Client: Which surface of the target, catalase, does this minibinder cover?

Consultant: A largely helical face near the start of the target chain, where hydrophobic side chains lie among charged ones. None of these binders has been made or assayed, so every structure and outcome here is computed.

Client: The target sequence is: MQYNKEYRNYILQNINYLRYVIHHKWLVFVEACKLGIPWRGILHDLSKFTPAEWGPRAAALGKSLPSYLDEAGWYQPENVDNALAAGWLHHYHHNRHHWQWWVVHLDARTVKVLPMTDPYRREMLADWRAVARMPGRQAMLPWYRENKGKMRLHPETRAWLEKELGLCDSESVDSKEGEG

The starting binder is: SDEEELAEIKGVPFNIEDKAAKLGSKGKLFLEKLDKKLEEMDEIFDESIDEVVESPEGLEKLLEKLSSFDFSDILN

This is the structural model for those sequences.
Amino acid sequence: MQYNKEYRNYILQNINYLRYVIHHKWLVFVEACKLGIPWRGILHDLSKFTPAEWGPRAAALGKSLPSYLDEAGWYQPENVDNALAAGWLHHYHHNRHHWQWWVVHLDARTVKVLPMTDPYRREMLADWRAVARMPGRQAMLPWYRENKGKMRLHPETRAWLEKELGLCDSESVDSKEGEG
Amino acid sequence: SDEEELAEIKGVPFNIEDKAAKLGSKGKLFLEKLDKKLEEMDEIFDESIDEVVESPEGLEKLLEKLSSFDFSDILN
């Protein structure tokens, strides 16, 4: 018995997404072990198995250029459709290792950014290292340099992260105040 | 750069055991077993994908292989 082309594509989307999720969770566990947080690695991204996140993400894999990726294979949000965005919203609300969980929109003009606690900032870094090990993905440091301006990180979180990445502001230029 | 290449290498008051101790040999072996096991998982997908997209029987076979995937070799 054979499927028609549309059903084959549907099956392929879901199998490719399953393979991706297994691969990603596996690599996050490996990187989490290196960072001393194996339990966070085991718990990482369990919400991806919910319908709210699985459906839109699997469907996005069926497109020749997924709306959430740039040409180098990294996250690009400008053209994300509403179904995929709702899945990302669910994901960010359930996963404190995404910096978006720590951002509070108090009103239309006012945003407060909180420092990520240590288990979750380590998990964020494990997540990024795992993504960089997936086939076809950009190396983590070039990606971070290109995208860090798109992130709302508390100064404490950013300082910790850049120290872990080996990105120092090596010269403290003379911050001078008056020298009085 | 190589770090200093070292650097300075030989003169450095540098304890390689201290730098390597964070991830012991058993930890490194465990991570190597995990990577090998991931390759086995990938082989299941590679072996199955053509049948899966052709018929429901192929999909059932893949799901059966995944549900019976054996982790015992990384636990020993």

Where do they meet?

Consultant: The binder's second helix runs along target residues from R8 to K34, with binder D42 and D46 forming salt bridges to target R19. The third helix reaches target Y3, I11 and I15.

Client: The first variant combines K10F, D35E, L38F and L62F. In the binder's first helix, K10 has no lasting contact. In the second, D35 pairs with target R133, and L38 rests on target H23, W26 and L27. In the third, L62 meets target I15. Are these changes expected to enhance or reduce affinity?

Consultant: They are expected to enhance it, and this becomes the parent sequence. The binder repositions, with F38 against target I22 and W26, E35 trading the salt bridge for contact with W26, and F62 still on I15. F10 makes no steady contact, and binder L34 loses its backbone hydrogen bond to W26. Larger aromatic side chains may cover this hydrophobic face better, but no single change can take the credit.

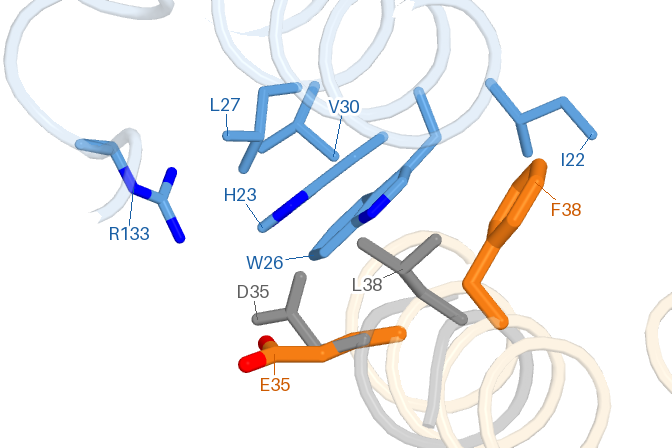
L38F and D35E near target I22, H23, W26, L27, V30 and R133, with old side chains gray, new ones orange and target residues blue. Throughout, dashed lines are the polar contacts of just the one model drawn; the text follows the consensus of the predictions, so the two can differ.

Client: Binder L23, in a loop, touches target C33, while F45, in the second helix, lies across target I15, L18, R19 and I22. In what direction, if any, would L23Q with F45D move binding?

Consultant: Sharply downward, by prediction, with no reliable placement of the binder. Both changes put polar groups at hydrophobic contacts. Burying aspartate's charge would plausibly be costly, though the effects can't be separated.

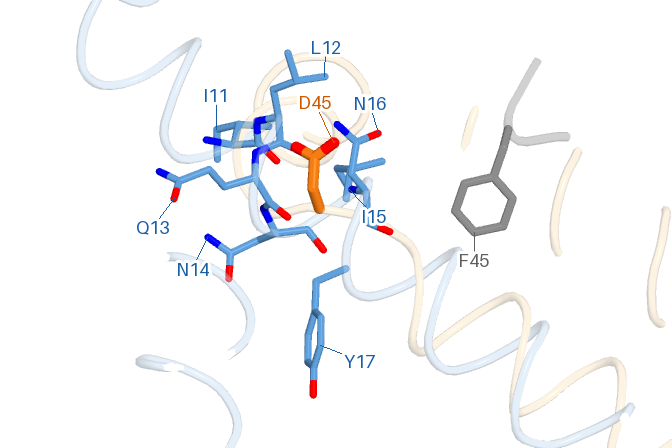
F45D, with the target stretch from I11 to Y17.

Client: Take V12I, F14I, L34Q and F45Y. Binder loop residues V12 and F14 have no stable contacts, L34 in the second helix leans on target F29, and F45 covers the same patch. How does binding shift, if at all?

Consultant: It is predicted to shift far downward, and the complex becomes uncertain. Glutamine's amide or tyrosine's hydroxyl may be hard to accommodate against nonpolar surface, but the loop changes could also contribute.

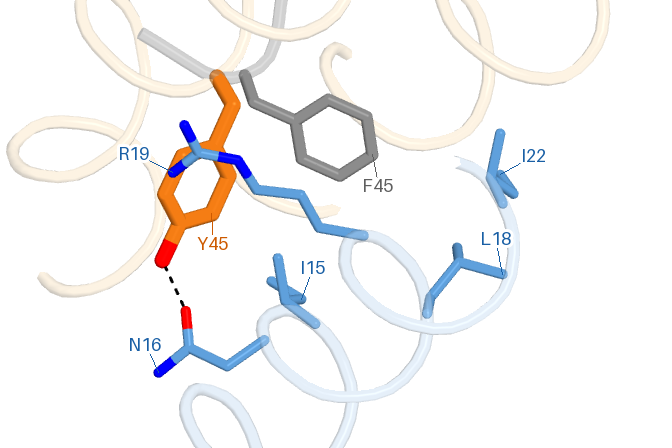
F45Y beside target I15, N16, L18, R19 and I22.

Client: Binder E35 sits against target W26, and L59, in the third helix, only grazes target Y3, I11 and I15. What is the expected outcome of E35R with L59M?

Consultant: Probably much diminished binding, with no dependable pose. Arginine reverses the charge at a position that originally paired with target R133, so repulsion is possible. The parent's light contacts don't explain so large a drop.

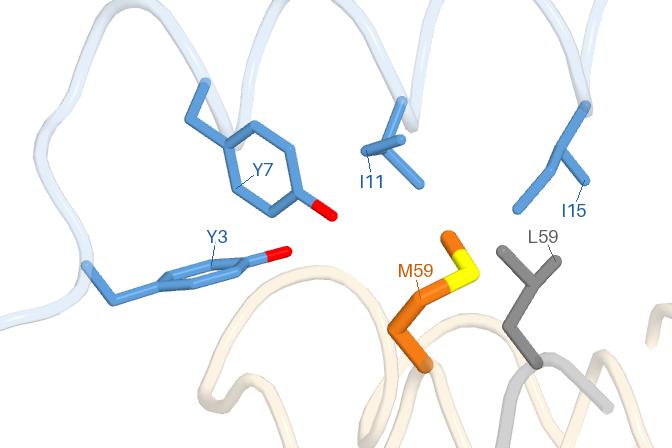
L59M near target Y3, Y7, I11 and I15.

Client: Binder A20, in the loop, brushes target L35, G36 and R122. Is A20D likely to hurt the interaction?

Consultant: No, the predicted interaction stays about the same, and the change isn't kept. D20 forms no lasting contact, even with R122. The position is probably exposed enough to tolerate a charge without profiting from it.

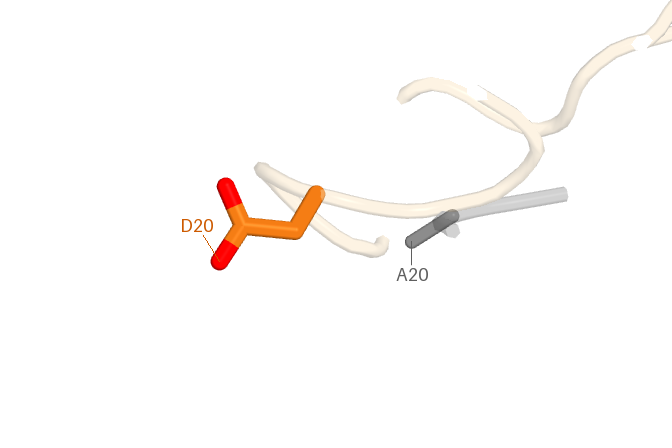
A20D, with no target residue near enough to be drawn.

Client: Binder V52, late in the second helix, presses on target I15. Is V52A a gain-of-affinity substitution?

Consultant: Yes, predicted affinity improves, and A52 joins the parent sequence. Alanine only skims target I11 and I15, but the pose adjusts: binder V53 and L59 settle onto I11, and binder F14 reaches target W39. The smaller side chain may let its neighbours seat more closely, and alanine also suits a helix better than valine.

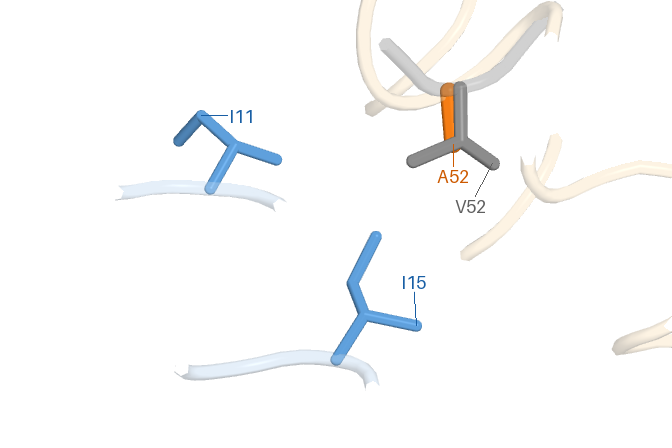
V52A beside target I11 and I15.

Client: Binder L34 now lies against target W26 and F29. Would L34P be expected to enhance or reduce affinity?

Consultant: It is expected to reduce it greatly, leaving no credible docked arrangement. Proline lacks the backbone NH that a helix needs, so it probably distorts the main binding helix while removing leucine's contact with the aromatic rings.

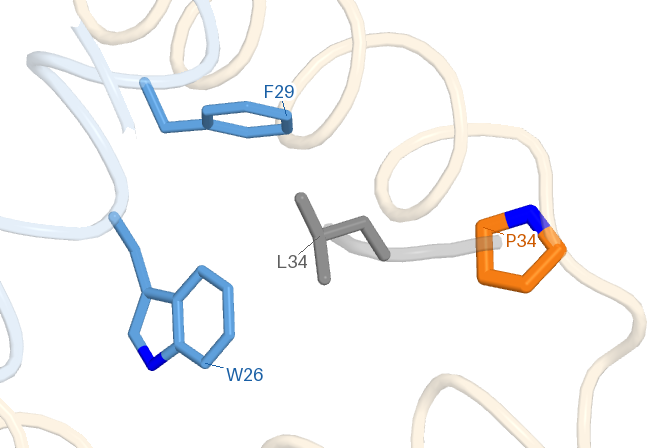
L34P next to target W26 and F29.

Client: Binder F14 rests on target W39. Which way, if any, would F14H move binding?

Consultant: Predicted binding stays roughly put, so the parent keeps F14. Histidine just brushes target L43, while binder F10 loses a contact with target F29, and A20 loses its contacts with target G36 and R122. These edge contacts apparently matter little at this stage.

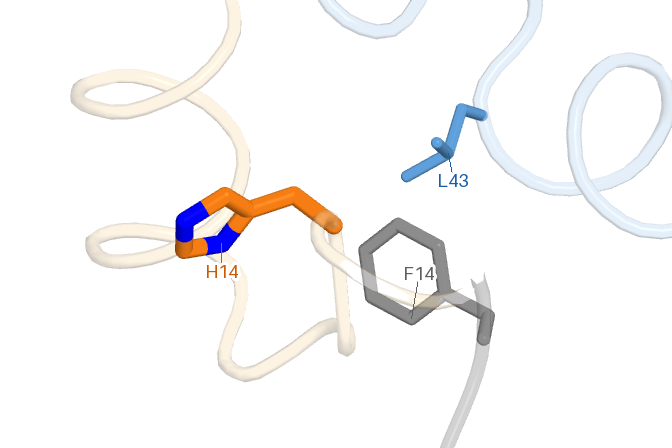
F14H near target L43.

Client: Binder E5, in the first helix, has no steady partner, and E17, in the loop, lightly touches target P119. How does binding shift, if at all, with E5K and E17K?

Consultant: It shifts upward in the prediction, and both enter the parent sequence. K17 lies against target W39 and L43, while K5 stays free. Binder E3 also reaches W39, and the backbone of binder V12 hydrogen-bonds to it. Lysine's long chain and positive tip suit a tryptophan ring, though either change could also help by reducing the binder's net negative charge.

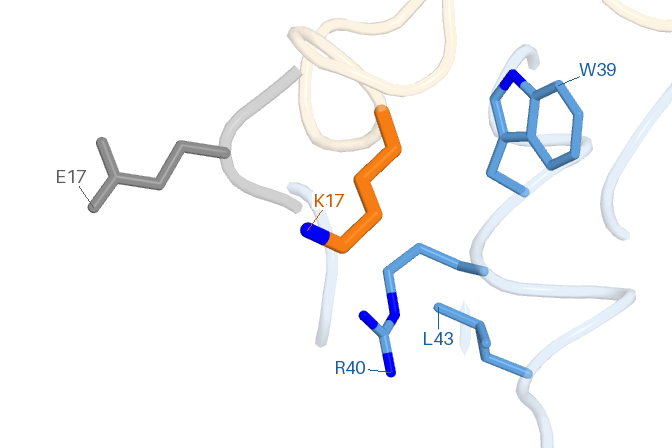
E17K with target W39, R40 and L43.

Client: Consider L23N, L31P, V53A and E54G. Binder L23 contacts target C33 and K34. Along the second helix, L31 meets target F29, V30 and C33, V53 meets R8, I11 and L12, and E54 forms a salt bridge with R8. What outcome is expected?

Consultant: Probably far weaker binding, with no trustworthy pose. Proline and glycine both tend to destabilize helices, and these changes also remove hydrophobic bulk and a charge pair. Any of that could contribute.

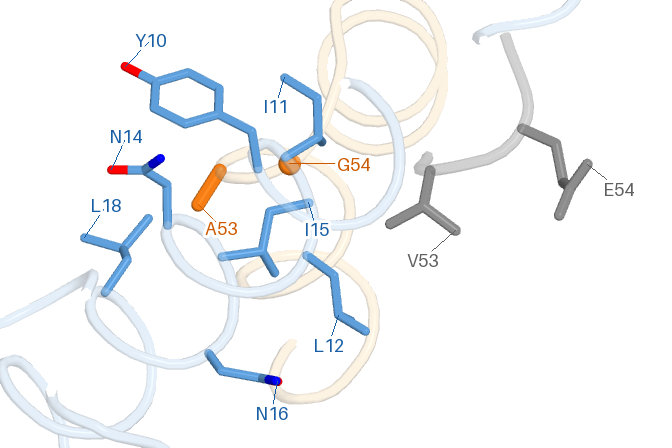
V53A and E54G, with target Y10, I11, L12, N14, I15, N16 and L18.

Client: Binder F45 still spans target I15, L18, R19 and I22, and F62 also touches I15. Are F45V and F62N likely to hurt?

Consultant: Yes, they are predicted to hurt badly, and the binder finds no convincing position. Valine is shorter and asparagine is polar, so together they probably leave the patch around I15 poorly covered.

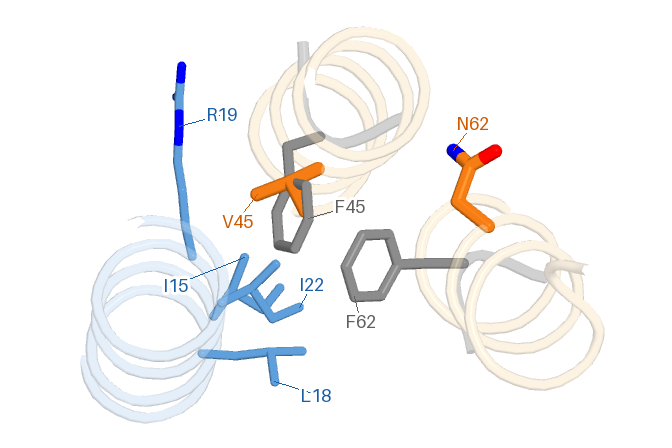
F45V and F62N around target I15, L18, R19 and I22.

Client: Is L23N alone, where the binder's leucine meets target C33 and K34, a gain-of-affinity substitution?

Consultant: No, it reduces predicted affinity. N23 holds no steady contact and the binder moves. Its P56 gains target M1, but its E3 leaves target W39, and its F10 leaves F29 and C33. Leucine seems to anchor this end of the interface. The drop is smaller than with the earlier combination containing L23N, suggesting the other changes there added harm.

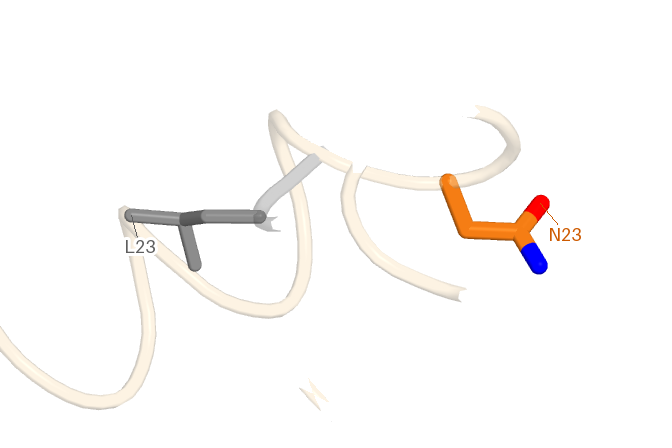
L23N, with no target residue within drawing distance.

Client: What about P13L, K17R, F38L and F45Q? Binder P13, in the loop, grazes target W39, and K17 lies on W39 and L43. F38 contacts target I22, H23 and W26, and F45 occupies its usual patch. Enhancing or reducing?

Consultant: Expected to be strongly reducing, with the binding mode unresolved. Removing both aromatic rings from the second helix is a plausible cause, although the loop changes can't be excluded.

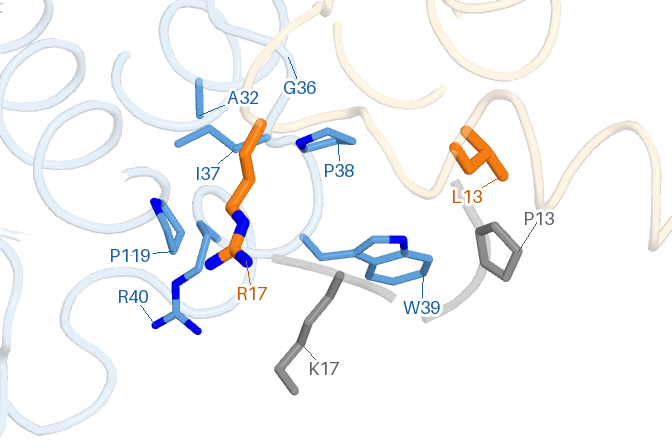
K17R and P13L near target A32, G36, I37, P38, W39, R40 and P119.

Client: Binder A7, in the first helix, skims target W39, and F14 rests on it. F38 meets target I22, H23 and W26, and P56 starts the third helix against target Y3. In what direction would A7W, F14Q, F38Y and P56F move binding?

Consultant: Steeply downward, as modelled, without a well-defined complex. The larger side chains may crowd the interface, or the third helix may lose a favorable start. Which change matters most is unclear.

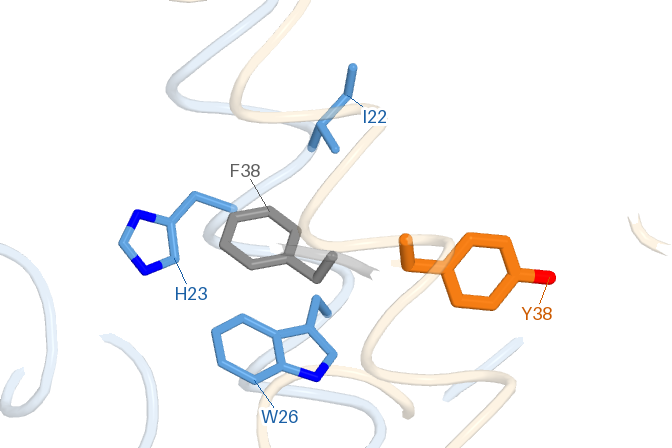
F38Y beside target I22, H23 and W26.

Client: Binder K17 contacts target W39 and L43. How does binding shift, if at all, with K17M?

Consultant: The predicted shift is downward, so lysine stays. M17 keeps W39 and touches target I42, and binder E35 forms a salt bridge with target R133. However, binder E3 and L6 lose W39, and F10 loses target F29. Methionine is similarly long but uncharged, which suggests that lysine's charge helps here.

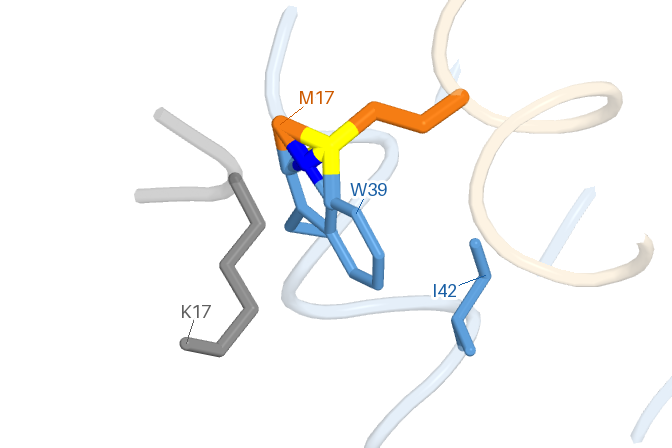
K17M with target W39 and I42.

Client: Which design comes out best overall?

Consultant: The one carrying E5K, K10F, E17K, D35E, L38F, V52A and L62F. It has a confidently modelled interface and is predicted to bind far better than the start.

Its sequence is: SDEEKLAEIFGVPFNIKDKAAKLGSKGKLFLEKLEKKFEEMDEIFDESIDEAVESPEGLEKFLEKLSSFDFSDILN

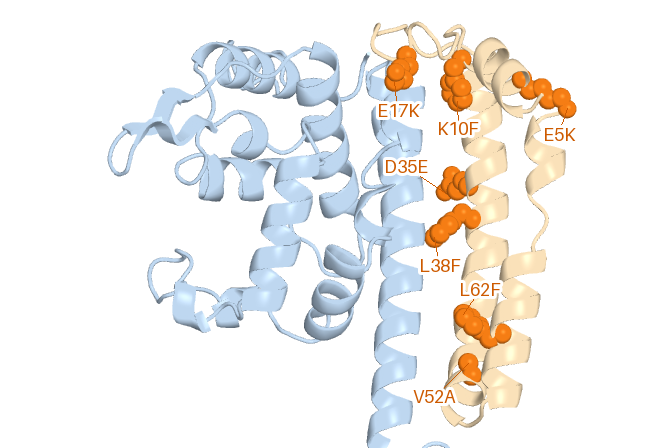
The final complex, with the target pale blue, the binder pale orange and the changed side chains as orange spheres.

Client: So what does this target want from a binder?

Consultant: The predictions favor an unbroken helix laying hydrophobic side chains along the target: binder L31 and L34 at target F29, F38 at I22 and W26, F45 between I15 and I22, and V53 at I11 and L12. Binder F62 adds cover at I15, and position 52 does better with alanine than valine. Acidic binder residues pair with target arginines: D42 and D46 with R19, E54 with R8, and D18 with R40. In the loop, the predictions favor leucine at 23 against target C33 and lysine at 17 against W39, while positions 14 and 20 tolerate the polar replacements tried.

They disfavor proline within the binding helix, asparagine at 23 and methionine at 17. Every variant replacing F45 fares much worse, though always alongside other changes, so keeping that ring is the cautious choice.